# Designing a nanobody against a Rho-binding antiterminator

The target is the Rho-binding antiterminator from the endosymbiont of an unidentified scaly snail, isolate Monju.

Target sequence: MHSELEQLVMHSFRGWVYWLGHAGETACEGRLLDLRVRDGVEYLVLDTSGGRCEVRLDRLRQIVDPAGRVCWRQKTDTQEAGDVTG

Starting nanobody, numbered sequentially along the chain: QVQLQESGGGLVMTGGSLRLSCAVSGRTSGILFMAWFRQAPGKEREFVSGMLVMIGSTYSADSVKDRFTISRDKTKNTVYLQMNSLKPEDTAVYYCAAVSGRITIGRITPSTFDYWGQGTQVTVSS

Modelled complex:
Amino acid sequence: MHSELEQLVMHSFRGWVYWLGHAGETACEGRLLDLRVRDGVEYLVLDTSGGRCEVRLDRLRQIVDPAGRVCWRQKTDTQEAGDVTG
Amino acid sequence: QVQLQESGGGLVMTGGSLRLSCAVSGRTSGILFMAWFRQAPGKEREFVSGMLVMIGSTYSADSVKDRFTISRDKTKNTVYLQMNSLKPEDTAVYYCAAVSGRITIGRITPSTFDYWGQGTQVTVSS
């Protein structure tokens, strides 16, 4: 479930990250640094021009490479296995 | 390091159409979102329409969403604004703008944008 994201982080992937923030749809360009867990919630850590940014995995929507190819996409929310413990 | 150049403005009658172009040059690989703003005399610069450039999602102000369409030619790094059913209140200087780094769609203001074109005049006469 997170193995695709783990591979992107391991290879220091850089691209476009899209998520639903509390203020609306948000996009950022950055390098994937880490996957972390805090209080049972999983986060993607990004290095961006504006500094480091953490995005909840349940709000993450897409990751796209510089050529526009979708490298990761959130499954529909009927998939529960990855979030059962979170 | 990013240059934006608008073209396509001019004089048009009410009900008419224009297509604005914004050519993007320089270090373009980091651009996340491109938008059109406009500024009428005595008014603040306001958002018209914008696009997340890599995935193609578009967003428009309510006042223009049924009349104006933003699009992009990926091969030429050019963004267009097709303006139909023009009204005198659409008279303004239209600016192309771009942001790198980060954008939140529900909070688009002029201060969000890093790069601006010089503007192109659109005048809609009765």
């Amino acid at each position: 479930m997170h193995s695709e994201l783990e591979q992107l982080v391991m290879h220091s992937f850089r691209g476009w990250v899209y998520w639903l923030g509390h203020a609306g749809e948000t996009a950022c360009e950055g390098r994937l640094l880490d996957l972390r867990v805090r209080d049972g919630v999983e986060y993607l850590v990004l290095d961006t021009s504006g500094g480091r940014c953490e995005v909840r995995l349940d709000r993450l929507r897409q990751i796209v490479d510089p050529a526009g190819r979708v490298c990761w996409r959130q499954k529909t929310d009927t998939q529960e296995a990855g979030d059962v413990t979170g | 390091q990013v240059q934006l150049q608008e073209s396509g403005g001019g004089l048009v009658m009410t009900g008419g159409s224009l297509r604005l172009s914004c050519a993007v040059s320089g270090r373009t690989s980091g651009i996340l979102f491109m938008a059109w703003f406009r500024q009428a005399p005595g008014k603040e610069r306001e958002f018209v329409s914008g696009m997340l450039v890599m995935i193609g999602s578009t967003y428009s102000a309510d006042s223009v969403k049924d009349r104006f369409t933003i699009s992009r030619d990926k091969t030429k790094n050019t963004v267009y604004l097709q303006m139909n059913s023009l009204k005198p209140e659409d008279t303004a200087v239209y600016y192309c703008a771009a942001v790198s780094g980060r954008i939140t769609i529900g909070r688009i203001t002029p201060s969000t944008f890093d790069y601006w074109g010089q503007g192109t005049q659109v005048t809609v006469s009765s």

All structures and binding outcomes here are model predictions, so experiments might show something different.

## Y59D

What happens when the binder's Y59, in CDR2, becomes aspartate? The variant underperforms the starting design in silico by a wide margin, so that design remains the template, the best so far.

Y59 lies against the target's E25 and hydrogen-bonds to it, whereas the variant has no reliable pose. Aspartate probably gives up the ring's packing while bringing a negative charge toward a glutamate.

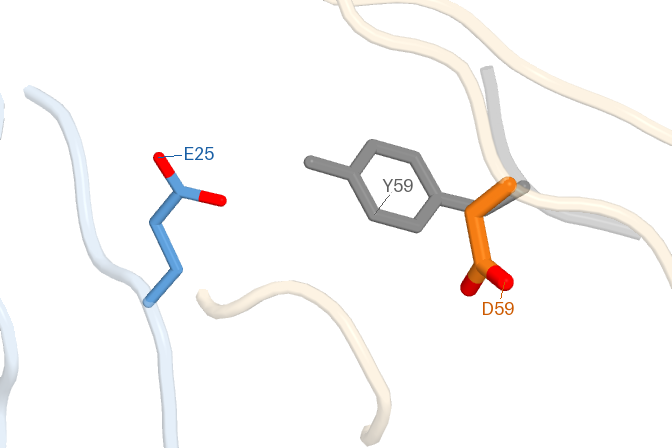
Y59D is shown near the target's E25, with the old side chain gray, the new one orange and target residues blue. These views use one predicted model apiece and draw its polar contacts as dashes; the text goes by what most predictions agree on, which may be fewer bonds.

## G101R

How does arginine fare in place of the binder's G101, in CDR3? It performs about as well as the template in silico, and glycine stays.

Both residues form a backbone-to-backbone hydrogen bond with the target's E29, a bond that needs no side chain. Elsewhere, binder L32 loses contact with target C28 at no evident cost.

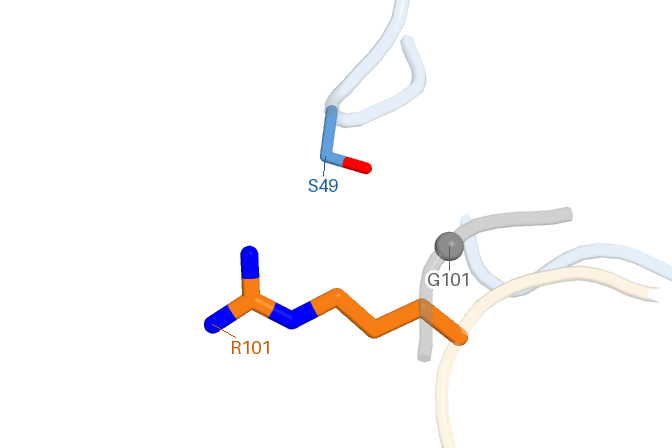
G101R is shown with the target's S49.

## I55V/R107G

What follows from shortening the binder's I55 in CDR2 and R107 in CDR3? In silico, the variant underperforms the template, and neither change is kept.

In the template, I55 rests on the target's Y18 and R107 on its A23. The variant cannot be placed with confidence. Smaller residues may leave these surfaces less covered, but the loss cannot be assigned to either change.

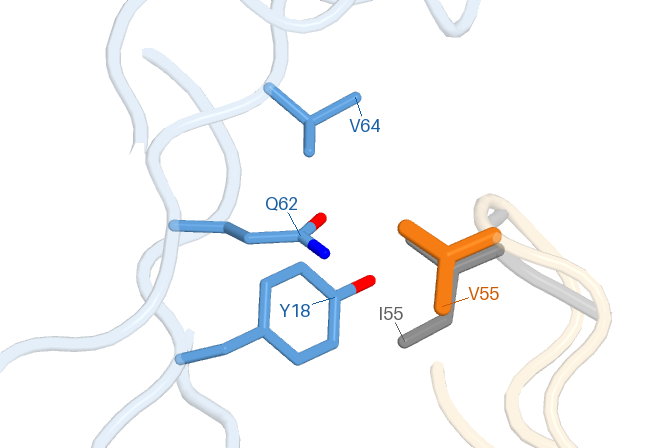
I55V is shown with the target's Y18, Q62 and V64.

## G101D

What about a negative charge at binder position 101? Aspartate comes out roughly level with the template in silico and is not adopted.

The backbone bond to target E29 persists. Binder L32 trades target C28 for Y18, and binder R102 loses target W19 and T26. With glycine, arginine and aspartate performing alike, position 101 seems to contribute mainly through its backbone.

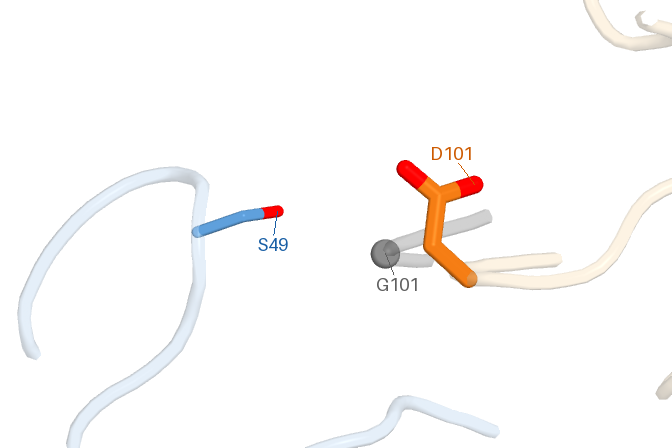
G101D is shown with the target's S49.

## M54R/G106E

How does the binder respond to arginine at 54 in CDR2 and glutamate at 106 in CDR3? This variant far outperforms the template in silico and takes its place.

Like methionine, R54 packs against the target's W16 and P66, and it adds a hydrogen bond to the P66 backbone. Arginine suits such a site, with a hydrocarbon stem for packing and a tip that donates hydrogen bonds.

G106 only grazes target A23, whereas E106 lies against target G24 and hydrogen-bonds to the backbone of target E25. The added contacts plausibly outweigh the nearby like charge of E25 and the loss of binder L32's contact with target C28. Neither change can be credited separately.

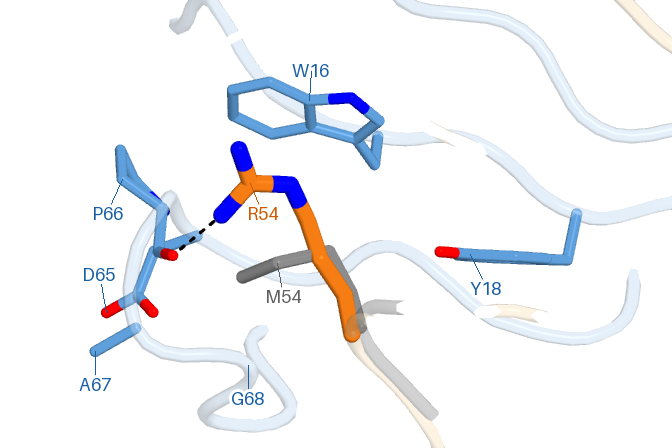
M54R is shown with target residues including W16, Y18, P66 and G68.

## R54G/R102V

What if the binder's R54 becomes glycine and its R102, in CDR3, becomes valine? The result heavily underperforms in silico, and both arginines stay.

R54 supplies packing on target W16 and P66 plus its hydrogen bond, while R102 spans target W19, T26 and C28. No dependable pose emerges for the variant. The replacements are probably too short to reach these partners, though the share of each is unknown.

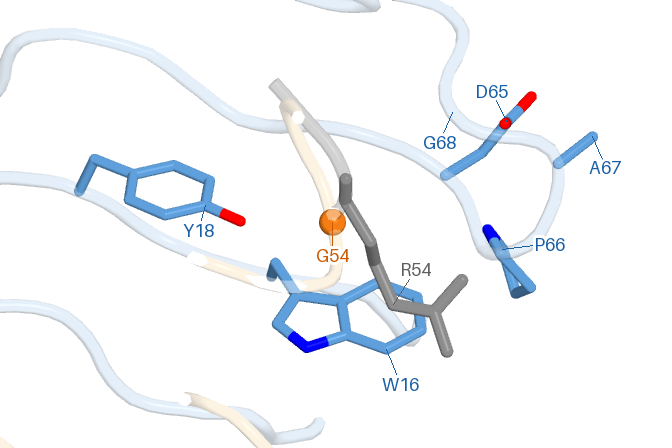
R54G is shown with target residues including W16, Y18, P66 and G68.

## L32I/I55M

What comes of two hydrophobic swaps in the binder, L32I in CDR1 and I55M in CDR2? Together they underperform the template badly in silico and are dropped.

I32 keeps leucine's contacts with target W16 and A27 and adds C28. M55 touches target Y18 and V64, just as isoleucine does in this template. The contacts do not explain the decline.

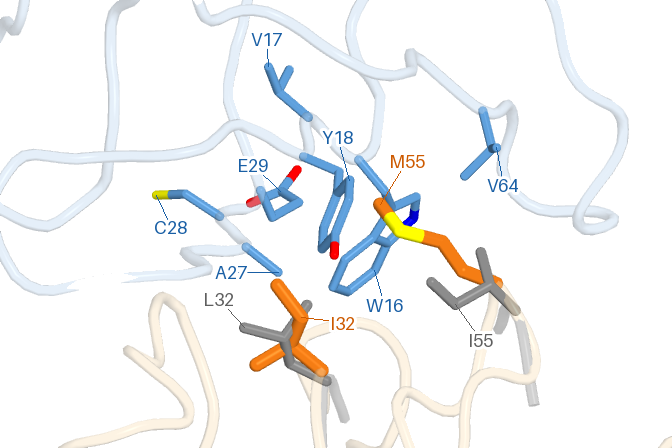
L32I and I55M are shown with target residues including W16, Y18, A27, C28 and V64.

## L32I

How does L32I do alone? It about matches the template in silico, and leucine is retained.

Binder I32 again adds target C28 to W16 and A27, with no apparent benefit. The site seems to accept either branched hydrophobic residue, which points to I55M as the likely problem in the preceding pair.

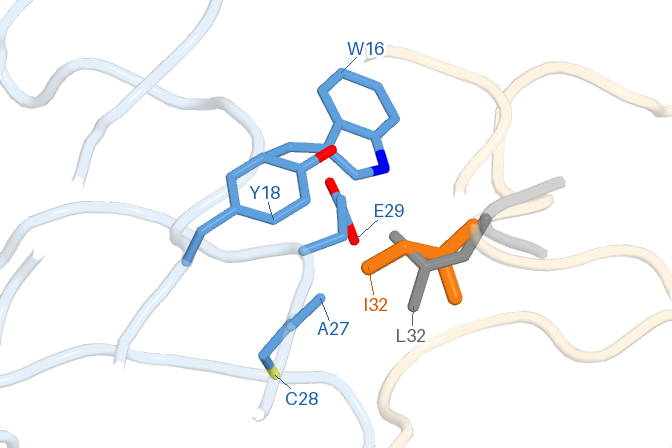
L32I is shown with target residues including W16, A27 and C28.

## L32D

And with aspartate at binder position 32? In silico, this variant severely underperforms the template and is set aside.

Leucine's packing on target W16 and A27 gives way to an uncertain pose. Aspartate is similar in outline but charged, and shedding its water against nonpolar neighbors is likely to be costly.

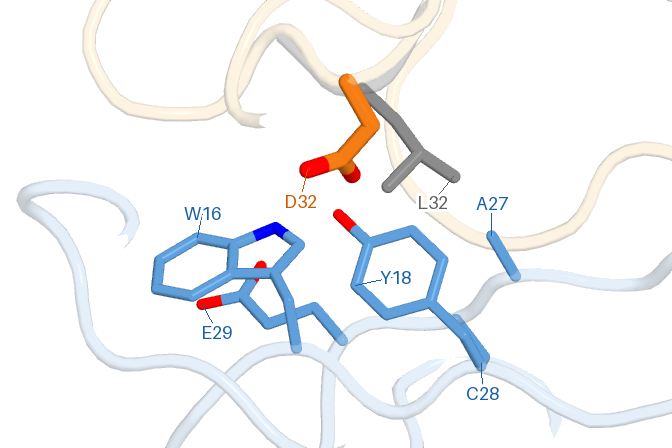
L32D, laid onto the earlier design's pose, is shown with target residues including W16, A27 and C28.

## R102W/I105Q

What do tryptophan at 102 and glutamine at 105 do to the binder's CDR3? They leave it greatly underperforming in silico, so the template is unchanged.

R102 covers target W19, T26 and C28, while I105 packs against target E25 and pairs with its backbone. The variant has no trustworthy pose. A rigid ring may fit poorly where arginine can bend, or glutamine may support the backbone pairing less well than strand-favoring isoleucine. Either change or both could be responsible.

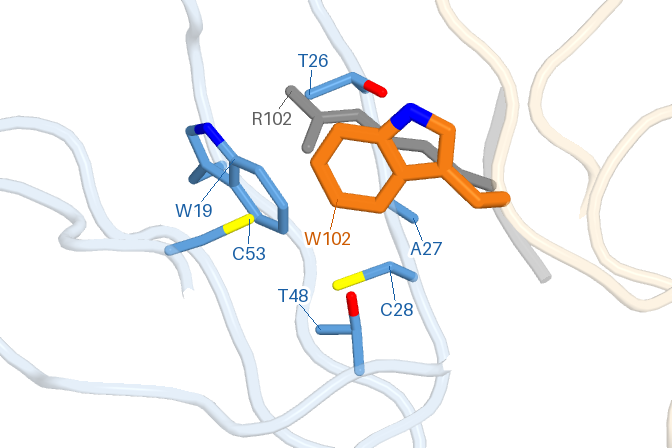
R102W is shown with target residues including W19, T26 and C28.

## I55E

What is the effect of glutamate at binder position 55? The variant underperforms sharply in silico, and isoleucine stays.

I55 sits against target Y18 and V64, but with E55 the model finds no convincing pose. A carboxylate is probably a poor partner for this aromatic and aliphatic patch.

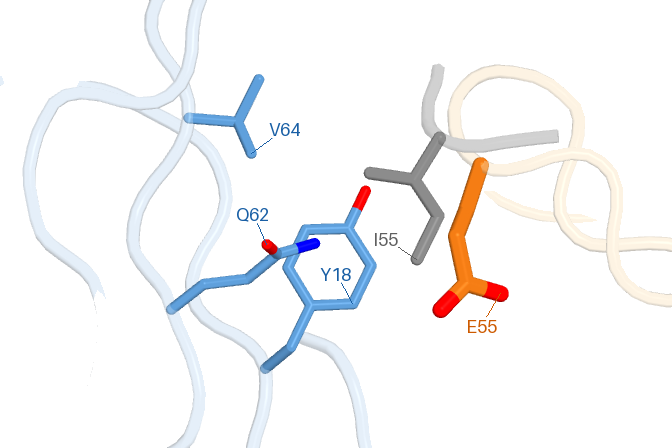
I55E is shown with the target's Y18, Q62 and V64.

## I55M

How does I55M fare by itself? It too underperforms the template by a large margin in silico and is not kept.

Binder M55 holds on to target Y18 but touches Q62 instead of V64. That shift is unlikely to be the whole explanation, since L32I/I55M keeps V64 and also does much worse. Hydrophobicity alone seems insufficient here, and isoleucine's compact, branched shape may matter.

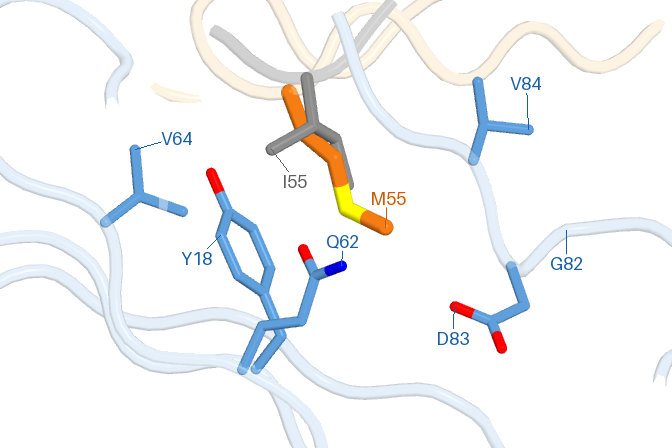
I55M is shown with target residues including Y18, Q62 and V64.

## S29N/T104S

What happens with S29N in the binder's CDR1 and T104S in its CDR3? The pair markedly underperforms in silico, and neither change is carried forward.

S29 only brushes target W16, whereas T104 nestles against target A23 and G24 and hydrogen-bonds to T26. The variant's placement is unreliable. Serine keeps the hydroxyl but lacks threonine's methyl group, which may help packing and loop shape. That makes T104S a plausible cause, though S29N cannot be excluded.

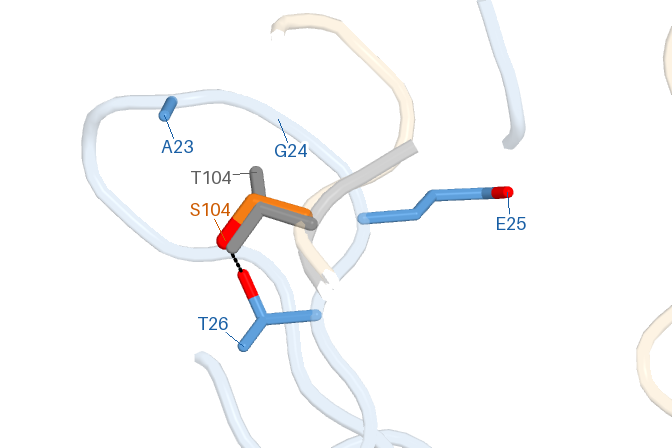
T104S is shown with the target's A23, G24, E25 and T26.

## R107L

How does leucine compare with arginine at binder position 107? It outperforms the template in silico, and this variant becomes the new template.

Both residues pack against target A23, so no new contact accounts for the gain. Leucine may simply suit alanine's methyl group better, offering nonpolar surface without a charge.

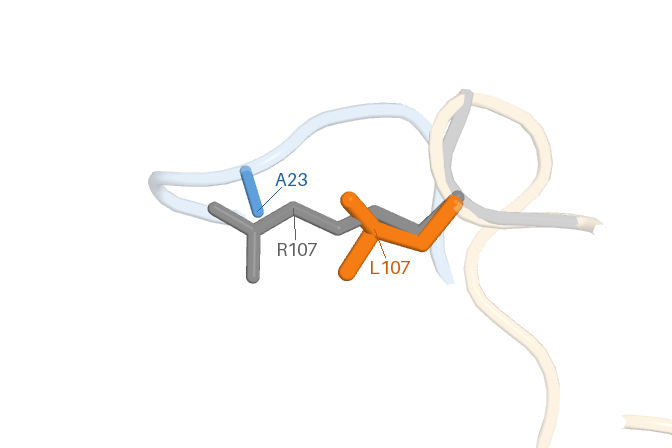
R107L is shown with the target's A23.

## G30L

What does leucine do in place of the binder's G30, in CDR1? It makes no real difference in silico, and the template keeps glycine.

G30 is only just in touch with target E29, and L30 makes no consistent target contact. The extra bulk apparently finds nothing to pack against.

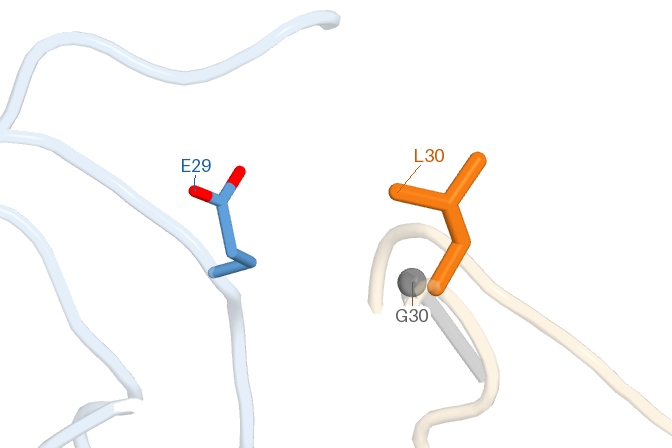
G30L is shown with the target's E29.

## L52F/P110E

What results from L52F in the binder's CDR2 together with P110E in its CDR3? The variant outperforms the template in silico, and both changes are adopted.

L52 contacts target Y18, while the larger F52 ring reaches both Y18 and A27. Binder R54 also gains contact with target G68. Neither proline nor glutamate at 110 touches the target consistently. Broader packing by F52 is a reasonable explanation, but an indirect effect of P110E on the loop remains possible.

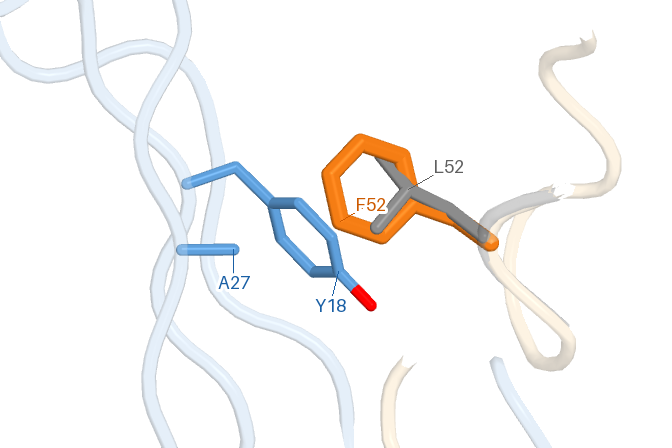
L52F is shown with the target's Y18 and A27.

## The resulting design

The best design overall carries L52F/M54R/G106E/R107L/P110E. It far outperforms the starting nanobody in silico, and its interface is predicted with confidence.

Final sequence: QVQLQESGGGLVMTGGSLRLSCAVSGRTSGILFMAWFRQAPGKEREFVSGMFVRIGSTYSADSVKDRFTISRDKTKNTVYLQMNSLKPEDTAVYYCAAVSGRITIELITESTFDYWGQGTQVTVSS

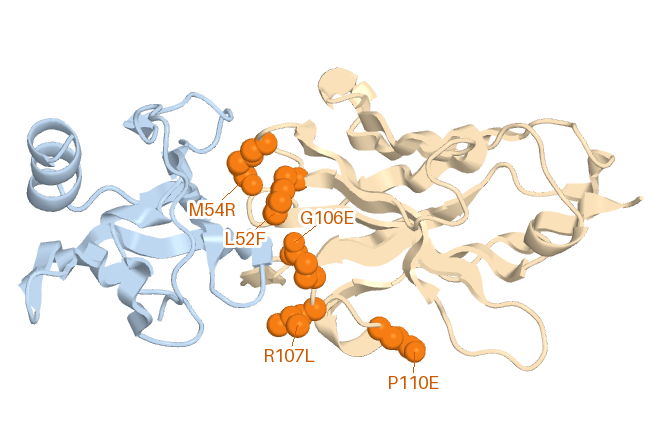
The whole final complex is shown with the target pale blue, the binder pale orange and the side chains that differ from the start as orange spheres.

## What this target wants from a binder

The predictions favor a CDR3 that runs along the target's strand, with binder residues 101, 103 and 105 pairing with the backbones of target E29, A27 and E25. Position 101 tolerates glycine or either charge. Binder R102 covers target W19 and C28, and T104 bonds to target T26, although both are only ever altered alongside another change. Leucine is preferred to arginine at binder 107, against target A23.

On the target's patch of W16, Y18, A27 and V64, the predictions favor well-fitted hydrophobic side chains: leucine or isoleucine at binder 32, and isoleucine at 55. Tyrosine at binder 59 offers packing and a hydrogen bond to target E25. R54/E106, which add hydrogen bonds to the target's backbone, are favored as a pair, as are F52/E110.

The predictions argue against acidic residues at binder positions 32, 55 and 59, and against methionine at 55. Shortening side chains that contact the target also fares poorly in the combinations I55V/R107G, R54G/R102V and S29N/T104S, while added bulk at binder 30 brings no predicted gain.